Substitutions in a minibinder against an oxidoreductase domain protein

The target is a bacterial pyridine nucleotide-disulphide oxidoreductase dimerisation domain-containing protein.

Target sequence: MRPLKFNFSKYLVPWSVFTDPELAQVGKTEEELKKQNIKYEAVKANYADYGRTITDGKTTGFVKVLVSPFGKIYGVTAIGESASEIIHEYILAMHKKIRLHDIMLMQHSFPTVALLNKRVSEIWMMKKMENPRIQKIMQFLFRTF

Starting minibinder: QSEFEKKMERMFKKMIKYLKNLMKKNGGGEDKDDLRFLLYFMYEAFRLFKRRRRELRELLKAQ

Predicted starting complex, target first:
Amino acid sequence: MRPLKFNFSKYLVPWSVFTDPELAQVGKTEEELKKQNIKYEAVKANYADYGRTITDGKTTGFVKVLVSPFGKIYGVTAIGESASEIIHEYILAMHKKIRLHDIMLMQHSFPTVALLNKRVSEIWMMKKMENPRIQKIMQFLFRTF
Amino acid sequence: QSEFEKKMERMFKKMIKYLKNLMKKNGGGEDKDDLRFLLYFMYEAFRLFKRRRRELRELLKAQ
Repeated sequence: MRPLKFNFSKYLVPWSVFTDPELAQVGKTEEELKKQNIKYEAVKANYADYGRTITDGKTTGFVKVLVSPFGKIYGVTAIGESASEIIHEYILAMHKKIRLHDIMLMQHSFPTVALLNKRVSEIWMMKKMENPRIQKIMQFLFRTF
Repeated sequence: QSEFEKKMERMFKKMIKYLKNLMKKNGGGEDKDDLRFLLYFMYEAFRLFKRRRRELRELLKAQ
């Protein structure tokens, strides 16, 4: 009789440490991606750069997303106010295979800490749009069609 | 309904078709990743255009 076998790679198990600031993590780490030779981009949005956290005086921390070149979310690290709460958006997104630019296109309530998730998505998009080949293709499309 | 909206819909469809064909011809890894990103983004922009068109029509009816 075979024992019941679980594929733990399918379970997105977040973990949080409720220190000040909070720490939350889901998915793969940068070390894991490098060991597996997986191509990825790291994108970060700092708490210090966001108006709500500046107003609250809680500017320590960041949200860092590890993402494929085409928007697949591999893992997320959040350090800062409400990190354990905002990580849940990424848990759902990864579970349903929602891509990082889908998060950018969503409405997020202003001025919530969760808007940092939209902010990191926007930073990634800006970097993608600075790619000269993407710019050339976009210019061709808008000139031709 | 409007000619502008029909033109925009045709434009999106042509852009998506062009990107699909370009992706089919390219076998390179990095080039293919950029095209996959762009194709997905263009598809999502088209979906948003159709949704916003519906919302605008509802708003204009409310006047």

Every structure here, and every rise, fall or standstill in binding, is computed rather than measured.

Does the binder attach better after Y18E/L19F? No, it is predicted to attach less well. Its first helix trades a ring for an acid and a leucine for a ring. Neither version docks convincingly, so contacts cannot explain the drop, and the starting design remains the current lead.

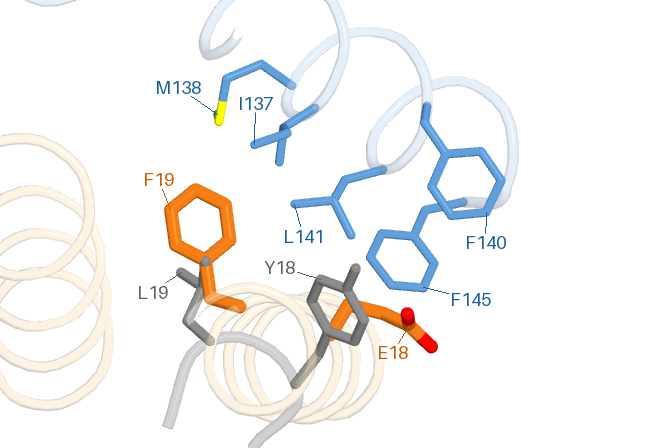
Y18E/L19F with target Phe140, Leu141 and Phe145; old side chains are gray, new ones orange and target residues blue. Dashes in these pictures mark polar contacts in a single prediction; a bond that most other predictions lack is treated as absent in the text.

Should L38V be avoided? No, it greatly boosts predicted binding and becomes the current lead. The binder now has a well-defined placement, with Val38 on its second helix against target Ile134, Ile137 and Met138. Valine is shorter than leucine and may let the helix settle closer to this hydrophobic patch.

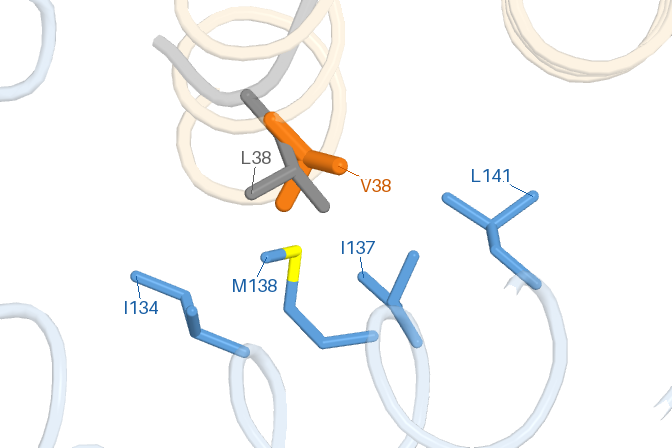
L38V with target Ile134, Ile137, Met138 and Leu141.

How does binding shift, if at all, with K14R/L19Y? The prediction shifts sharply downward. Binder Lys14 and Leu19 rest on target Phe145 and Leu141 respectively, whereas the variant cannot be placed reliably. Tyrosine may be too bulky here, though either substitution could be responsible.

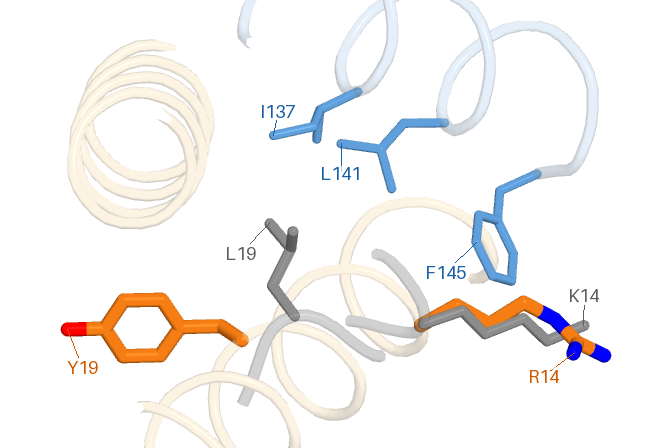
K14R/L19Y overlaid on the current lead's pose, with target Ile137, Leu141 and Phe145.

If we introduce F41Y/Y43K, does binding go down? Yes, modelled binding drops. Binder Tyr41 meets target Met125, Met129 and Met138 just as phenylalanine does, but its hydroxyl may be costly to bury among methionines. Binder position 43 makes no lasting contact either way, so any effect there is probably indirect.

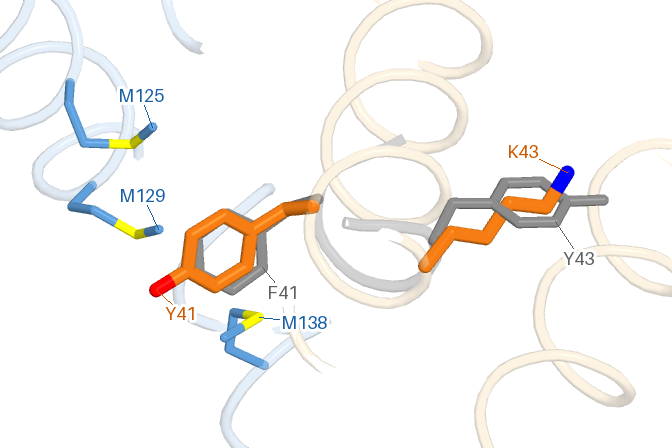
F41Y/Y43K with target Met125, Met129 and Met138.

Does D34E/F37W make the binder attach better? No, the prediction is about as before, so the current lead stands. Binder Glu34 loses aspartate's hydrogen bond to target Asn131 and salt bridge to Arg133. Binder Trp37 exchanges target Trp124 for Phe70, and binder Tyr40 gains a hydrogen bond to target His101. Gains and losses may cancel.

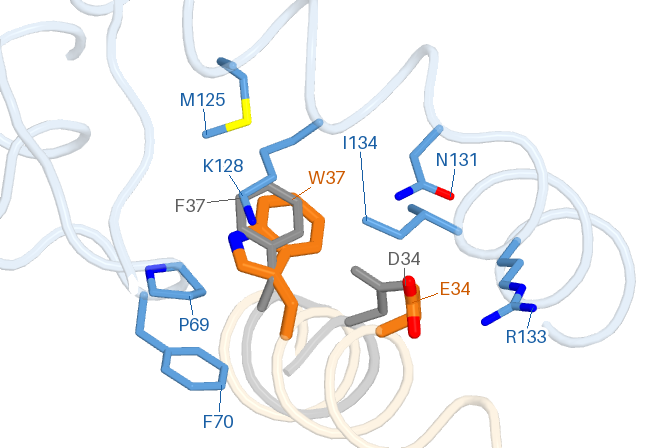
D34E/F37W with target Phe70, Met125, Lys128, Asn131 and Arg133.

Is M11Y/E30R one to avoid? Yes, predicted binding drops. Binder Met11 touches target Phe145, and binder Glu30 forms a salt bridge with target Arg133. Neither replacement keeps a stable contact, so lost packing, the charge reversal or both could account for it.

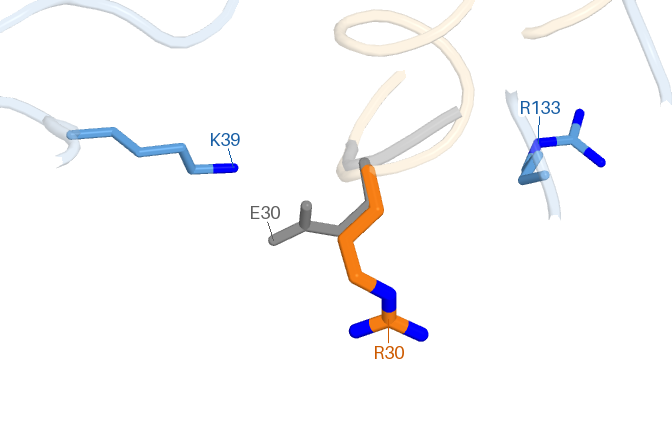
E30R with target Lys39 and Arg133.

Which way, if any, does D31E/D34L move binding? Steeply downward, according to the prediction. Both binder aspartates pair with target Arg133, and Asp34 also hydrogen-bonds to target Asn131. The variant has no trustworthy placement, perhaps because lengthening one acid and removing the other disturbs this polar cluster too much.

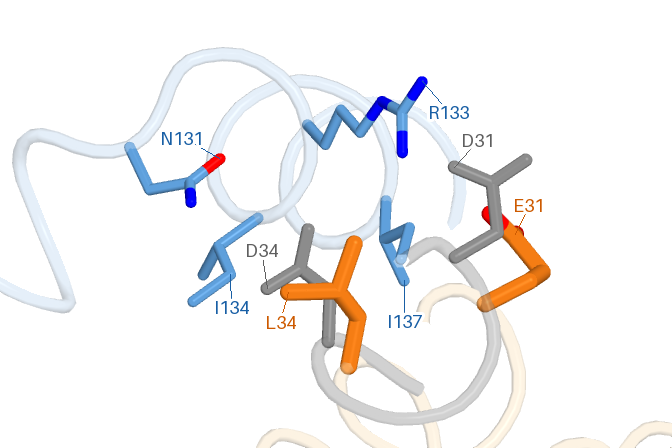
D31E/D34L with target Asn131, Arg133 and Ile134.

Does binding fall with R36K? No, it is expected to hold steady. Either binder side chain lies against target Phe70, plausibly because both offer the ring a long hydrocarbon stem and a positive tip. The current lead keeps arginine.

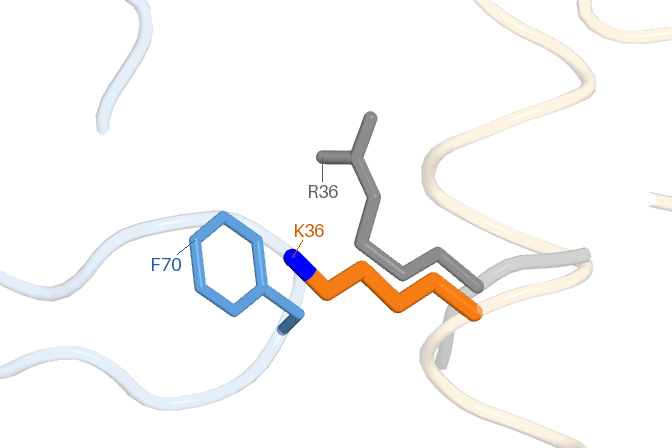
R36K with target Phe70.

Is attachment any better after L19I/E30A? No, it is computed to be much the same, and neither substitution is kept. Binder Ile19 preserves the contact with target Leu141. The salt bridges from binder positions 30 and 31 to target Arg133 both disappear, suggesting that they are dispensable here.

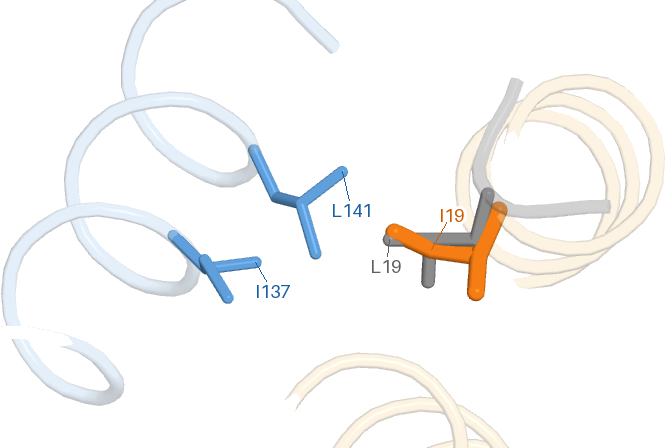
L19I with target Ile137 and Leu141.

Should we steer clear of M15I/V38Y? Yes, predicted binding falls a long way, with no dependable docking. In the current lead, Met15 touches target Leu141, Phe142 and Phe145, while binder Val38 sits against the same target helix. Crowding by tyrosine would fit valine's earlier advantage over leucine, but M15I may contribute too.

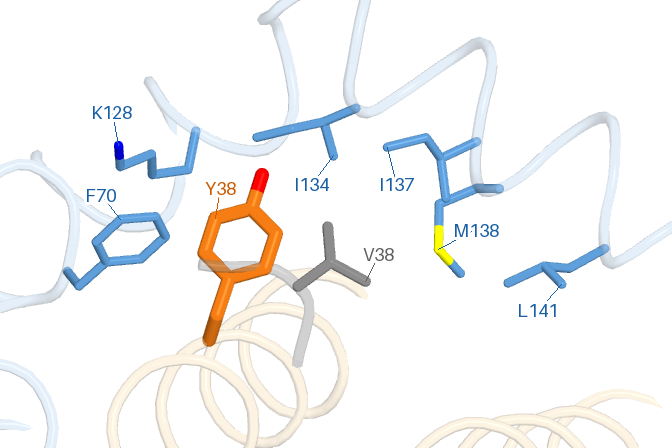
V38Y with target Ile134, Ile137, Met138 and Leu141.

What happens to binding with L35Y/M42N? It is predicted to shift far downward, and the placement becomes uncertain. Binder Leu35 normally meets target Ile137, and binder Met42 nestles among target Met138, Leu141 and Phe142. A bulky tyrosine and a short, polar asparagine could each be a poor match for this greasy surface.

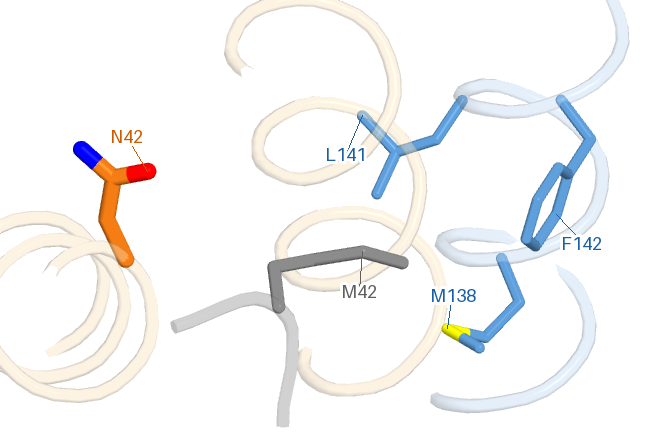
M42N overlaid on the current lead's pose, with target Met138, Leu141 and Phe142.

If we make E44A/A45L, does binding go down? No, predicted binding goes up, and this variant becomes the current lead. Binder Glu44 sits near the likewise negative target Asp102, whereas alanine only grazes that area. Binder Leu45 reaches target Leu105, which Ala45 does not, and binder Phe37 and Phe41 gain contacts with target His101. Reduced repulsion and added packing may both help.

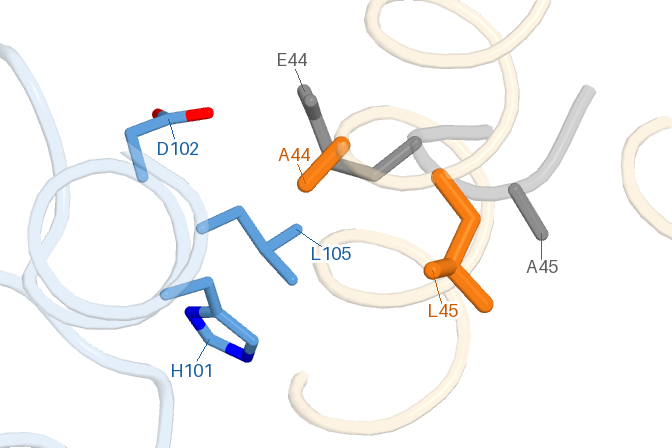
E44A/A45L with target His101, Asp102 and Leu105.

Does the binder hold on better with K14N/R36K? No, modelled binding is about as before, and the current lead stays. Binder Asn14 still touches target Phe145, and binder Lys36 still touches target Phe70, so position 14 appears not to need its charge.

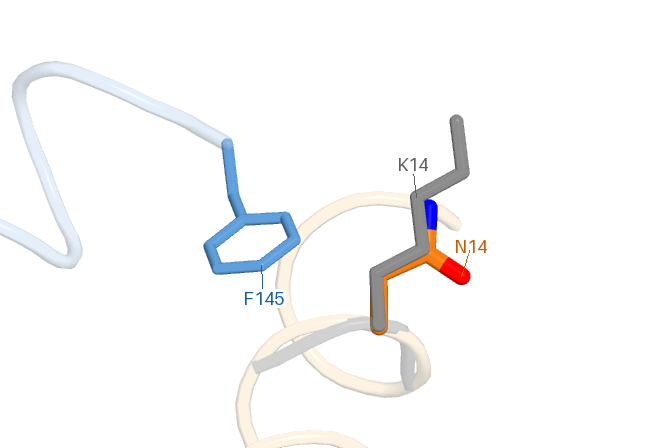
K14N with target Phe145.

Should D34I/R47K be avoided? Not necessarily; it is predicted to be neutral, though it is not carried forward. Binder Lys47 preserves the salt bridge to target Asp102. Binder Ile34 gives up aspartate's polar bonds but still leans on target Arg133 and Ile134, so losing Asp34 may not by itself explain the D31E/D34L result.

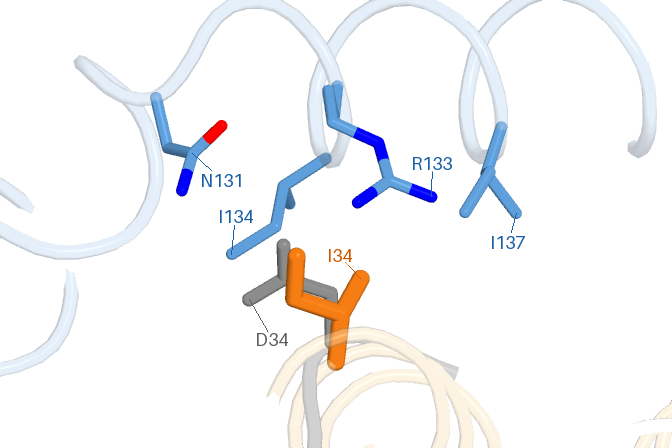
D34I with target Asn131, Arg133 and Ile134.

How does binding respond to D31L/F41L? The prediction shifts upward, making this the current lead. Binder Leu31 rests against target Arg133 in place of a salt bridge. Binder Leu41 keeps target His101, Met125 and Met138 but lets go of Met104 and Met129, while binder Met11 and Tyr40 newly reach target Phe142 and His101 respectively. A smaller residue at 41 may improve the seating, but neither substitution is tested alone.

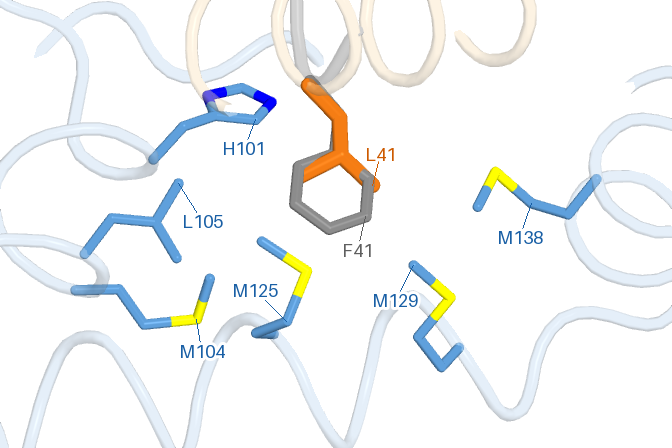
F41L with target His101, Met104, Met125, Met129 and Met138.

Does introducing K14V/F37V lower binding? Yes, predicted binding drops heavily. Binder Val14 still meets target Phe145, but binder Val37 loses the ring's contacts with target His101, Trp124, Met125 and Met129, along with a backbone hydrogen bond to His101. Valine is probably too small to span this pocket, although K14V cannot be excluded as a cause.

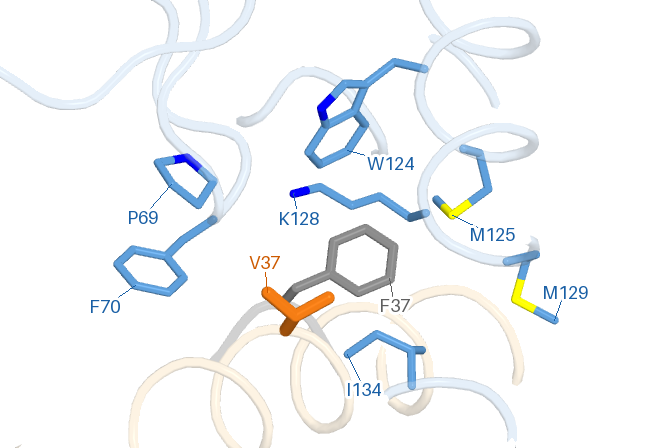
F37V with target Phe70, Trp124, Met125, Lys128 and Met129.

Does R36K improve attachment when made in this current lead? No, the prediction stays about level, and arginine is retained. Binder Lys36 again lies against target Phe70, suggesting that the two basic residues are interchangeable here.

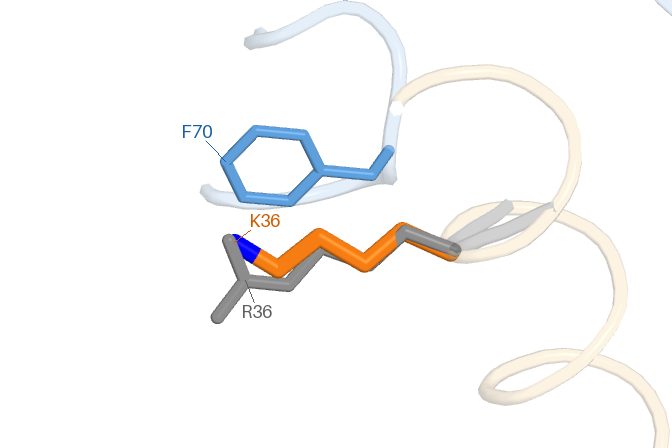
R36K with target Phe70.

Is E30R/R36L best avoided? Yes, computed binding falls sharply. Binder Leu36 keeps the contact with target Phe70, but binder Arg30 puts a positive charge beside target Arg133 where glutamate forms a salt bridge. Binder Met11 and Lys14 also lose touch with target Phe145. Since the variant with Ala30 is neutral and both with Arg30 fare worse, repulsion seems a likelier cause than the missing bridge.

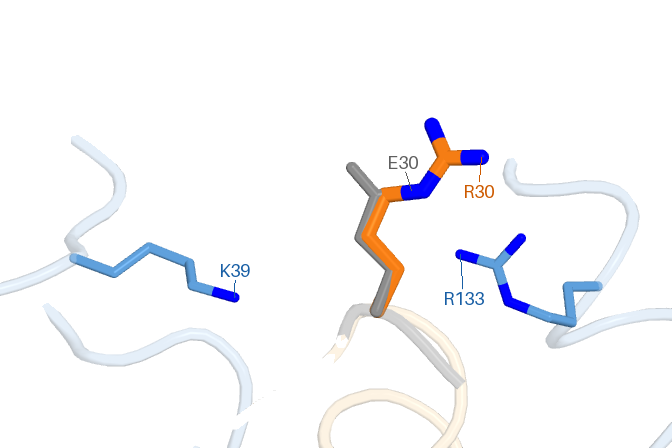
E30R with target Lys39 and Arg133.

The best design overall carries D31L/L38V/F41L/E44A/A45L. It has a confidently modelled interface and is predicted to bind far better than the start.

Final sequence: QSEFEKKMERMFKKMIKYLKNLMKKNGGGELKDDLRFVLYLMYALFRLFKRRRRELRELLKAQ

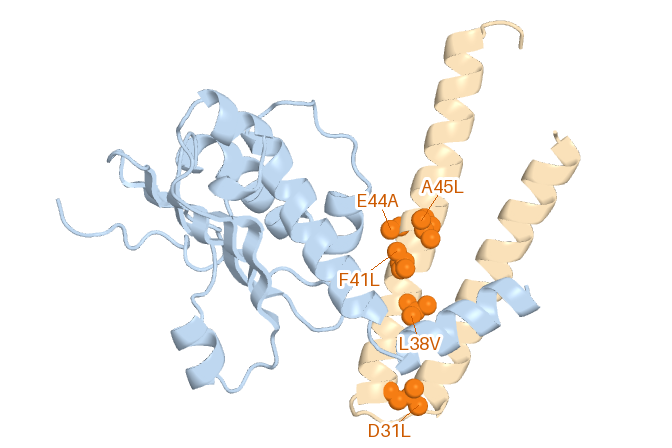
The final complex, with the target pale blue, the binder pale orange and side chains that differ from the start as orange spheres.

The predictions favor a hydrophobic binder face with carefully matched side-chain sizes. The clearest preference is a small valine at binder position 38, against target Ile137 and Met138. Paired substitutions suggest a large aromatic at binder position 37 for the pocket around target Met125 and Met129, and leucines at binder positions 41 and 45 for target Met138 and Leu105 respectively. Binder Met11, Met15, Tyr18, Leu19, Leu35 and Met42 cover the target's nonpolar stretch from Ile137 to Phe145.

Around that core, the favored binder has a neutral residue at 44 and a basic one at 47, both near target Asp102, and arginine or lysine at 36, against target Phe70. Individual salt bridges to target Arg133 appear optional. On the binder, the predictions argue against arginine at 30, a small residue at 37 and bulk at 38 and, more tentatively, against tyrosine at 19, 35 or 41 and a short polar residue at 42.